Researcher: The target is a PilZ domain-containing protein from an Omnitrophica bacterium: MTNPENLRQHVRLQARVRIEFKLVGSSAAIKGMNYREAFTRDISAGGVFIELLDTHLTQQRESVVDDFLLFKSQIDMQISLPVRDKPIHAIGKAVWIEKEVPGREYRHGIAISFTEIDQADRQAIDQYVLSKI

The starting binder is an antibody Fv: VH: DVQLQESGPSLVKPSQTLSLTCSVTGDSVTSDRSSWIRKFPGNRLEYMGYVFPSGTTDYNPSLKSRISITRDTSKNQYYLDLNSVTTEDTATYYCANRYGDYWGQGTLVTVSA VL: DIVLTQSPATLSVTPGNSVSLSCRASQSVYGDLHWYQQKSHESPRLLIKFAKRRESGIPSRFSGSGSGTDFTLSINSVETEDFGMYFCQQSWGNPTTFGGGTKLEIK

Predicted complex (target, then binder):
Amino acid sequence: MTNPENLRQHVRLQARVRIEFKLVGSSAAIKGMNYREAFTRDISAGGVFIELLDTHLTQQRESVVDDFLLFKSQIDMQISLPVRDKPIHAIGKAVWIEKEVPGREYRHGIAISFTEIDQADRQAIDQYVLSKI
Amino acid sequence: DVQLQESGPSLVKPSQTLSLTCSVTGDSVTSDRSSWIRKFPGNRLEYMGYVFPSGTTDYNPSLKSRISITRDTSKNQYYLDLNSVTTEDTATYYCANRYGDYWGQGTLVTVSA
Amino acid sequence: DIVLTQSPATLSVTPGNSVSLSCRASQSVYGDLHWYQQKSHESPRLLIKFAKRRESGIPSRFSGSGSGTDFTLSINSVETEDFGMYFCQQSWGNPTTFGGGTKLEIK
């Protein structure tokens, strides 16, 4: 179960970190989906906010995987911290979606809360974040 | 500056295992996904699979029972093993990184008695 | 598997003229469609990724368009170095698949 307090209990760093992700769930629209690349706007031990700068999910307003499918799906992630050779595997859920806003330069963003992550990996993210503040 | 080069046998007998090596220079095998692609006679390309830096693999379902992609980070190499080959596995085999930003030059493997 | 159908199979063109190559997918691949060039006895070279993003070092005469199921690679004012095979590839679904190719040849 996602706990809103998990998102607020961890120090957050504005950093561009590589993530490869895919949506996982029962919908035919995402069945067999490959991993795709994204980058964080910010990261914490509790979750990430990723920017969708590619056309994967935001290609055209009416042709993109809709918000309901995104919120129903799990998000399988490989998170590549710059200080580590081995990426961190995490499962998350979308908590919030930031849509394109007039005057903003990015298209869409997804706030993701981690629902499954090894404690050692969560600690590694927290240590990375704290080392950069 | 990233370069990939395939190596291995050019001739393999049916029912044996085809084993190829991709040697990577200019980058680490752990910095991105490592993939194998083959081109059959007649210009048909087939994506065989890849391994992520984490060790997670994702194979073409048609090959899943026969394929293994592994790596050796100390040698900066990754490998293809394709078991139980037939003449239908005759192809030019390429290693490639990422989304195919860089490809090796390819190596022709013939499966023949 | 997601089938990519490229047309025409062969396209003959006089250098200086413009051409368009078609790739159609059997189901939506959204924007996850990539274009490669392969010249005789060479490895494939990535030209365009995510339907429209030209790779670094690729001449501006190459451009990509389309989304969903219908995609086009355009070459404005074909040069002699452009002759060869062109492949589309989708990365939305597993397995990743390629089209059958279009051969671009001198008229």
């Amino acid at each position: 179960m996602t706990n809103p307090e998990n998102l607020r209990q961890h120090v957050r760093l504005q950093a561009r970190v590589r993530i490869e992700f895919k949506l996982v769930g029962s919908s035919a629209a995402i069945k067999g989906m490959n991993y795709r690349e994204a980058f964080t706007r910010d990261i914490s031990a509790g979750g990430v906010f990723i920017e969708l700068l590619d056309t994967h999910l935001t290609q055209q307003r009416e042709s993109v995987v809709d918000d309901f499918l995104l919120f129903k799906s799990q998000i399988d992630m490989q998170i590549s911290l710059p200080v580590r050779d081995k990426p961190i595997h995490a499962i998350g859920k979308a908590v919030w979606i930031e849509k394109e806003v007039p005057g903003r330069e990015y298209r869409h963003g997804i706030a993701i809360s981690f629902t499954e992550i090894d404690q050692a990996d969560r600690q590694a993210i927290d240590q990375y974040v704290l080392s950069k503040i | 500056d990233v370069q990939l080069q395939e190596s291995g046998p050019s001739l393999v007998k049916p029912s044996q295992t085809l084993s190829l090596t991709c040697s990577v220079t200019g980058d680490s095998v752990t910095s991105d996904r490592s993939s194998w692609i083959r081109k059959f006679p007649g210009n048909r390309l087939e994506y065989m699979g890849y391994v992520f830096p984490s060790g997670t693999t994702d194979y073409n379902p048609s090959l899943k029972s026969r394929i293994s992609i592994t790596r050796d980070t100390s040698k900066n190499q990754y490998y293809l093993d394709l078991n139980s080959v037939t003449t239908e596995d005759t192809a030019t085999y390429y290693c490639a990184n990422r989304y195919g930003d860089y490809w090796g030059q390819g190596t022709l493997v013939t499966v023949s008695a | 598997d997601i089938v990519l159908t490229q047309s025409p199979a062969t396209l003959s063109v006089t250098p200086g003229n413009s051409v368009s190559l078609s790739c159609r997918a059997s189901q939506s691949v959204y924007g996850d469609l990539h274009w490669y060039q392969q010249k005789s006895h060479e490895s494939p070279r990535l030209l365009i990724k995510f339907a429209k993003r030209r790779e670094s070092g690729i001449p501006s005469r190459f451009s990509g368009s389309g989304s969903g199921t219908d995609f086009t690679l355009s070459i404005n004012s074909v040069e002699t170095e452009d002759f060869g095979m062109y492949f589309c590839q989708q990365s939305w679904g597993n397995p990743t698949t390629f089209g059958g190719g279009t051969k671009l040849e001198i008229k």

What is the site like?

Modeller: It includes a loop from A28 to Y35, the charged strand residues R18, E20 and R36, and nearby T55, T58, V64 and V65. Target residues have no prefix, while H: and L: mark the binder's heavy and light chains, each numbered sequentially rather than by an antibody scheme. Nothing here is measured; all structures and effects on binding are computed.

Researcher: What does L:F50Q + L:S91L do to the starting design?

Modeller: It is predicted to diminish binding. Neither the start nor this variant, altered in CDR-L2 and CDR-L3, can be placed reliably on the target, so contacts offer no explanation. The start remains the incumbent, the best design so far, on which each trial builds.

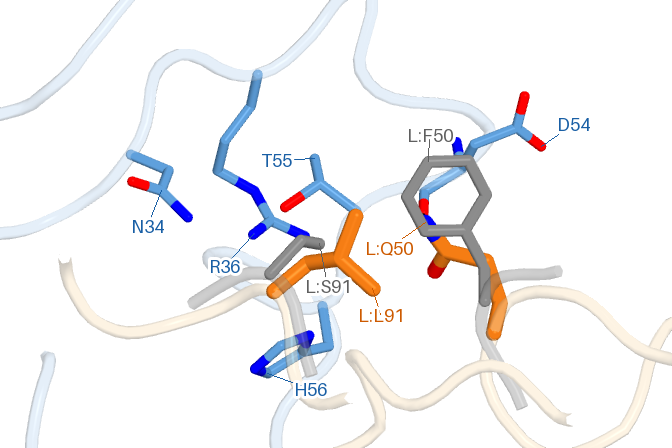
L:F50Q + L:S91L near N34, R36 and T55, with old side chains gray, new ones orange and target residues blue. These views use one predicted model apiece and draw its polar contacts as dashes; some don't hold up in repeat predictions, and the text doesn't count them.

Researcher: And H:Y50R + H:S54P, in CDR-H2?

Modeller: This pair is predicted to be damaging. It trades an aromatic ring for a positive charge and adds a backbone-restricting proline, but the binding geometry is still uncertain, leaving the cause open.

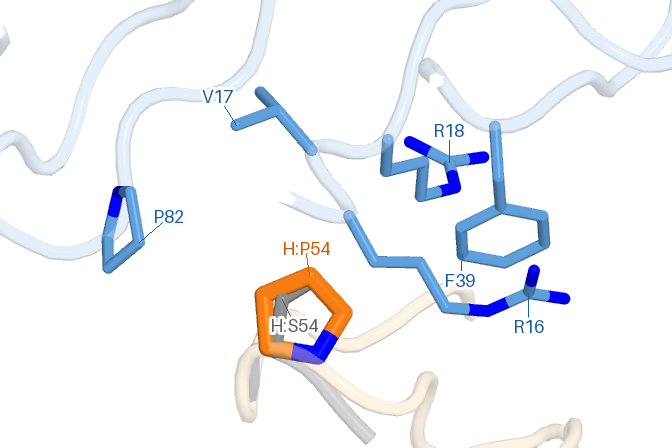
H:S54P near R16, R18 and F39, with the old binder laid onto the new pose.

Researcher: What about H:T56Y + L:G31Q?

Modeller: Those substitutions are predicted to be tolerated, with little change either way. The model now positions the binder, with H:Y56 in CDR-H2 against Y35 and L:Q31 in CDR-L1 against T55. These contacts bring no clear advantage, so the incumbent stays.

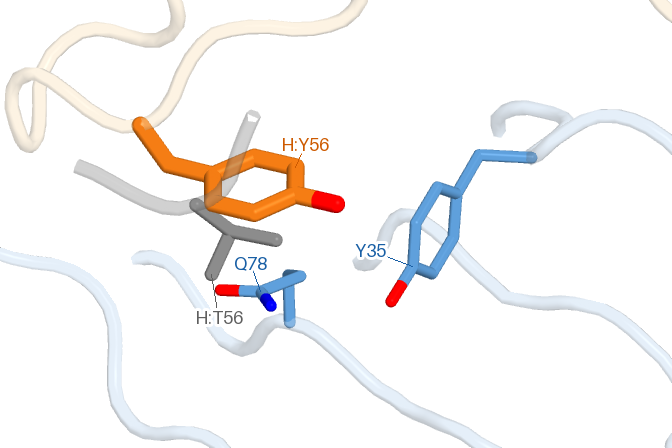
H:T56Y with target residues Y35 and Q78.

Researcher: How does H:T30K + L:G93F fare?

Modeller: It is predicted to boost binding greatly. Where the incumbent has no dependable placement, L:F93 in CDR-L3 now lies against A29 and K31, and its backbone hydrogen-bonds to N34. H:K30 in CDR-H1 makes no lasting contact. The ring plausibly gives the target loop a packing surface that glycine lacks, though this trial cannot separate the two substitutions. Both pass into the new incumbent.

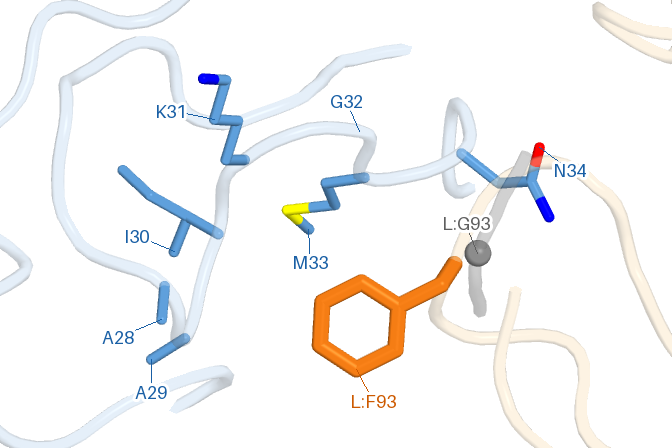
L:G93F beside the target loop from A28 to N34.

Researcher: What happens with L:K52T + L:W92F + L:F93S?

Modeller: The combination is predicted to diminish binding. L:W92 hydrogen-bonds to the A29 backbone and rests against M33, R36, V64 and V65. Phenylalanine, smaller and without the indole NH, keeps only M33, V64 and the backbone pairing with N34. L:S93 exchanges ring packing for hydrogen bonds to the K31 and G32 backbones, and the L:N94 backbone takes over the bond to N34. Neither residue at L:52 engages steadily. The new polar bonds apparently do not repay the lost packing.

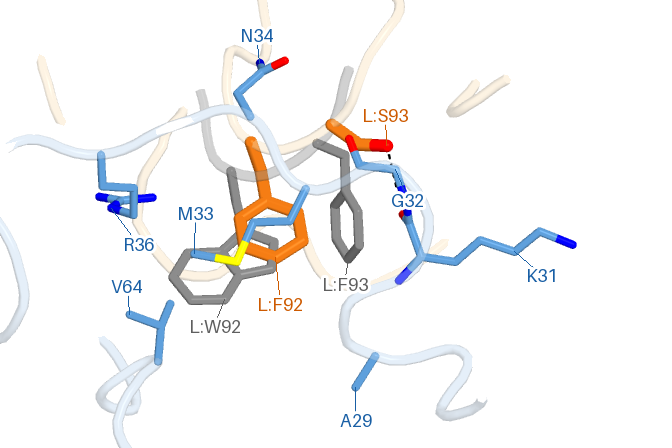
L:W92F + L:F93S with A29, K31, G32, M33 and N34.

Researcher: And H:S31R + H:Y99W + L:D32Y?

Modeller: That trial is predicted to be damaging. L:D32 in CDR-L1 forms a salt bridge with R36, whereas tyrosine merely leans on it. H:R31 turns a glancing contact with R18 into a backbone hydrogen bond, and H:W99 in CDR-H3 loses a faint touch on R36. A like-charge encounter between H:D32 and E37 also disappears. The lost salt bridge may outweigh the gains, but it is not isolated.

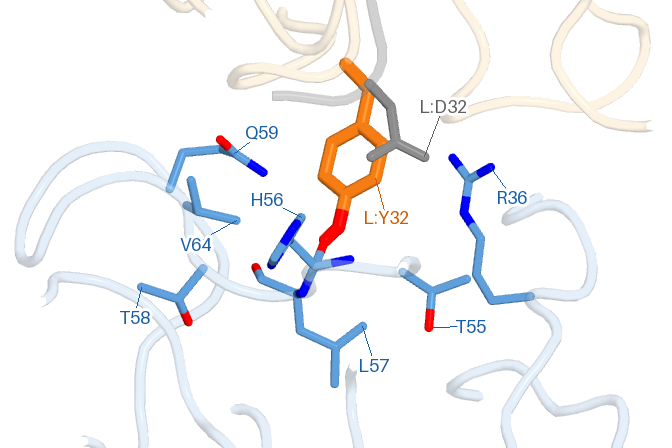
L:D32Y with R36, V64 and the stretch from T55 to Q59.

Researcher: What of H:F52V + L:S91Y + L:T96L?

Modeller: Binding is predicted to diminish sharply. In the incumbent, H:F52 covers E20 and Y35, while L:T96 and the L:S91 backbone hydrogen-bond to N34. The variant has no reliable placement. Valine may be too short, tyrosine may crowd the loop, and leucine's side chain cannot hydrogen-bond, but the blame cannot be apportioned.

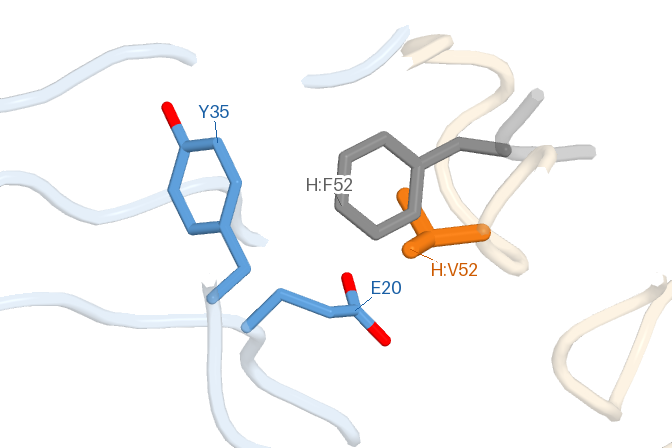
H:F52V with E20 and Y35.

Researcher: How about L:W92F + L:F93D?

Modeller: It is predicted to be severely damaging. Both of the incumbent's rings lie along the target loop, and after the substitutions the model no longer settles on an arrangement. One likely cost is putting aspartate, which prefers water, where phenylalanine meets A29 and K31. The lysine's positive charge is apparently no rescue.

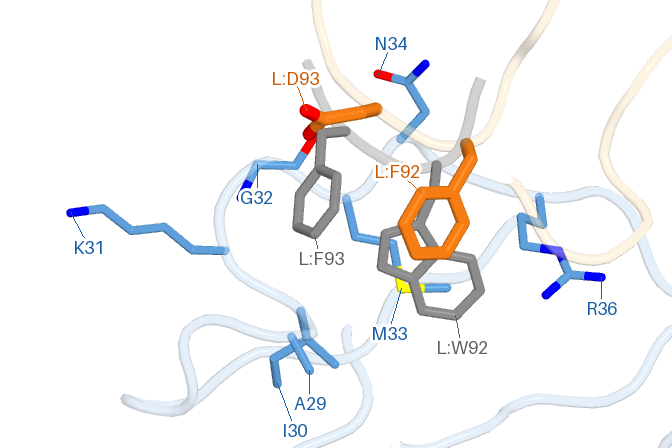
L:W92F + L:F93D with R36 and the loop from A29 to N34.

Researcher: What does H:D32H + L:W92I do?

Modeller: The pair is predicted to diminish binding. H:H32 removes the like-charge approach to E37 without making a steady contact. L:I92 retains M33 and the N34 backbone pairing but gives up A29, R36, V64 and V65. The binder shifts, letting L:Y30 reach the A29 backbone and V65, and the L:N94 backbone bond to N34. Branched isoleucine may fill this space less well than a flat ring, although the histidine could contribute.

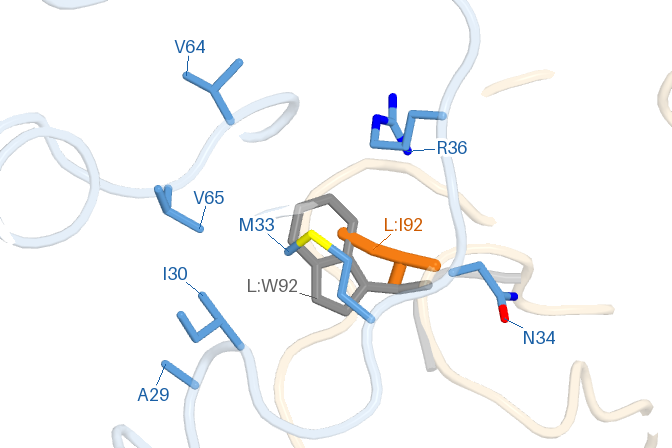
L:W92I with A29, M33, R36, V64 and V65.

Researcher: And L:Y30R + L:S91R?

Modeller: Together they are predicted to be damaging. L:R30 swaps tyrosine's packing against A29 for a hydrogen bond to the V64 backbone. L:R91 preserves the backbone bond to N34, but L:W92 loses R36, L:T96 loses N34, and H:R33 comes close to the similarly charged R18. This suggests that the long, positive side chains unsettle their neighbours.

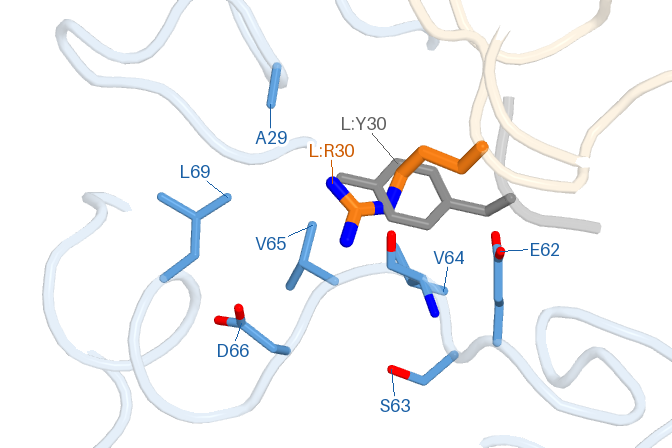
L:Y30R with A29, E62, V64 and V65.

Researcher: What is the effect of L:R53F + L:W92F + L:F93G?

Modeller: It is predicted to diminish binding greatly. L:G93 keeps the backbone bond to N34 but has no side chain to lay against A29 and K31. L:F92 meets A29, I30, M33 and V65 and still pairs with N34, while losing R36, V64 and the hydrogen bond to A29. In CDR-L2, arginine's faint contact with D54 and T55 gives way to L:F53 resting on H56 and Q59. Losing the ring at L:93 is a plausible cause, though the other substitutions may share in it.

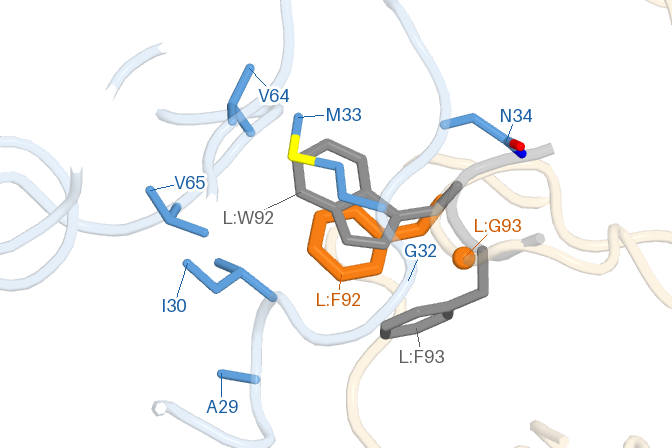
L:W92F + L:F93G with A29, I30, M33, N34 and V65.

Researcher: What comes of H:F52L + H:R98G + L:T96D?

Modeller: This set is predicted to be advantageous. H:L52 keeps the packing against E20 and Y35, so a ring seems unnecessary there, and L:D96 still hydrogen-bonds to N34. Additional hydrogen bonds link H:Y50 to N34 and the H:S54 backbone to E20. H:98 in CDR-H3 has no steady contact before or after. CDR-H2 may be seating more closely, though no single substitution can take the credit. All three join the incumbent.

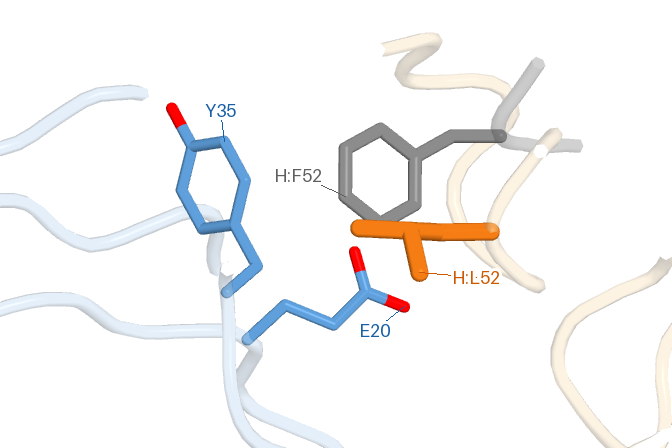
H:F52L with E20 and Y35.

Researcher: And H:S31E + H:P53R + H:S54W?

Modeller: The prediction is that they are heavily damaging. H:E31 only grazes R18, where serine makes a backbone hydrogen bond. H:P53 rests against R18, and its replacement sets one positive charge beside another. H:W54 keeps P87 and adds S80, but forfeits both of serine's hydrogen bonds to E20. Repulsion and lost hydrogen bonds probably combine to spoil the fit against these strand residues.

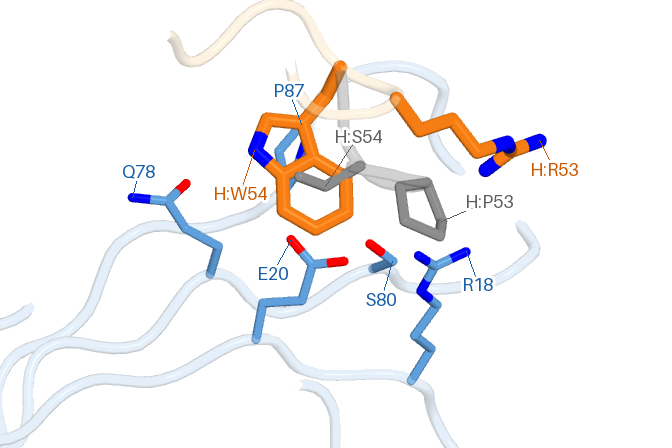
H:S54W + H:P53R with R18, E20, S80 and P87.

Researcher: How does L:K52T + L:W92F fare?

Modeller: It is predicted to be tolerated, leaving binding about level, so the incumbent stays. L:T52 drops lysine's contact with T58. L:F92 holds M33 and the N34 backbone pairing but releases A29, R36 and V65. Neighbours may compensate, as L:Y30 now hydrogen-bonds to the A29 backbone and L:F93 reaches G32. This points to the loss of L:F93 as the likelier problem in the earlier trials containing L:W92F, although those build on a different incumbent.

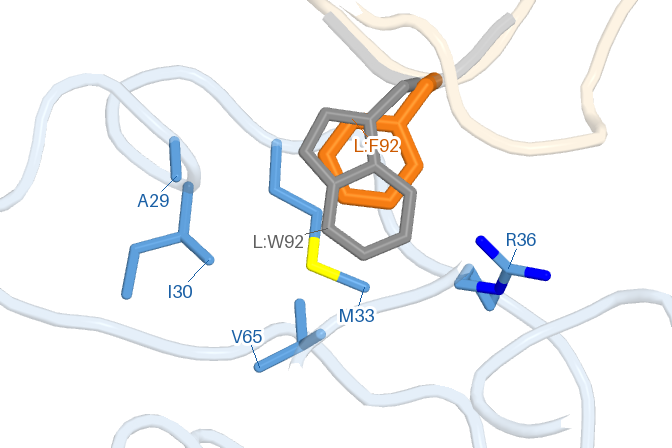
L:W92F with A29, I30, M33, R36 and V65.

Researcher: What about H:Y99N + L:D32N + L:R53K?

Modeller: These are predicted to diminish binding. L:N32 has nearly aspartate's shape but no charge, so the salt bridge with R36 becomes an ordinary hydrogen bond. H:N99 loses a slight touch on Y35, L:K53 lies against T58 instead of T55, and H:R33 gains a hydrogen bond to the Y35 backbone. Like L:D32Y, this suggests that R36 prefers a negative partner, although both trials also replace H:Y99.

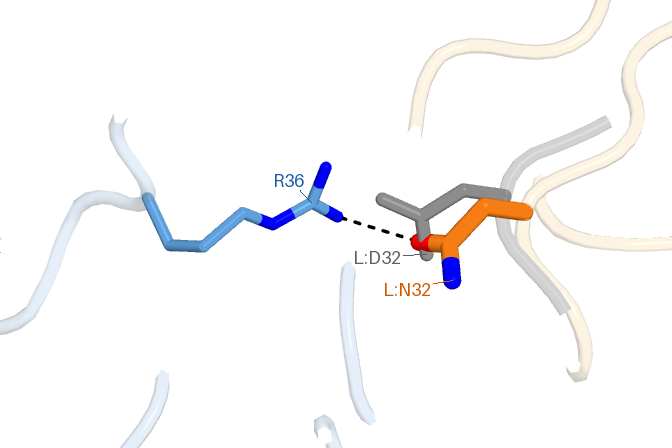
L:D32N with R36.

Researcher: Which design is best overall?

Modeller: The incumbent carrying H:T30K + H:F52L + H:R98G + L:G93F + L:T96D. Together these are predicted to boost binding greatly over the start, with a confidently modelled interface. Its sequence is: VH: DVQLQESGPSLVKPSQTLSLTCSVTGDSVKSDRSSWIRKFPGNRLEYMGYVLPSGTTDYNPSLKSRISITRDTSKNQYYLDLNSVTTEDTATYYCANGYGDYWGQGTLVTVSA VL: DIVLTQSPATLSVTPGNSVSLSCRASQSVYGDLHWYQQKSHESPRLLIKFAKRRESGIPSRFSGSGSGTDFTLSINSVETEDFGMYFCQQSWFNPDTFGGGTKLEIK

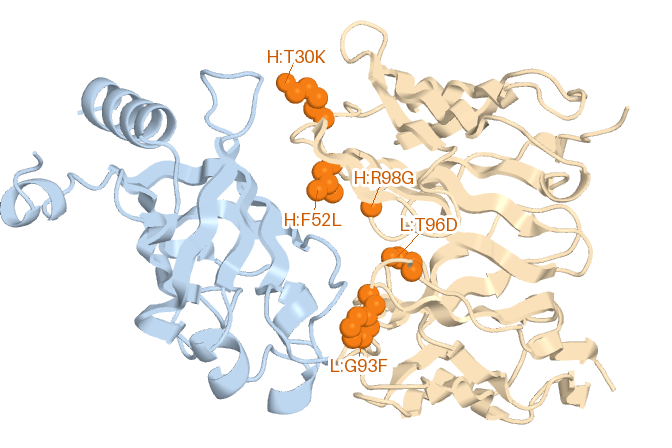
The whole final complex, with the target pale blue, the binder pale orange and the side chains that differ from the start as orange spheres.

Researcher: What does this target want from a binder?

Modeller: The predictions favor a CDR-L3 that lays two aromatic rings along the target loop: phenylalanine at L:93 against A29, I30 and K31, and tryptophan or phenylalanine at L:92 against M33. N34 is the polar hub, bonded by the backbone from L:91 to L:93, by H:Y50 and by a small hydrogen-bonding side chain such as aspartate at L:96. They also favor a negative charge at L:32 facing R36, leucine or phenylalanine at H:52 over E20 and Y35, and compact H:S31, H:P53 and H:S54 beside R18 and E20.

They disfavor glycine, serine or aspartate at L:93, isoleucine at L:92, bulky residues at L:91, a neutral L:32, positive charge next to R18, and replacements for H:S54 that give up its bonds to E20. Every trial combines substitutions, so each of these preferences is an inference.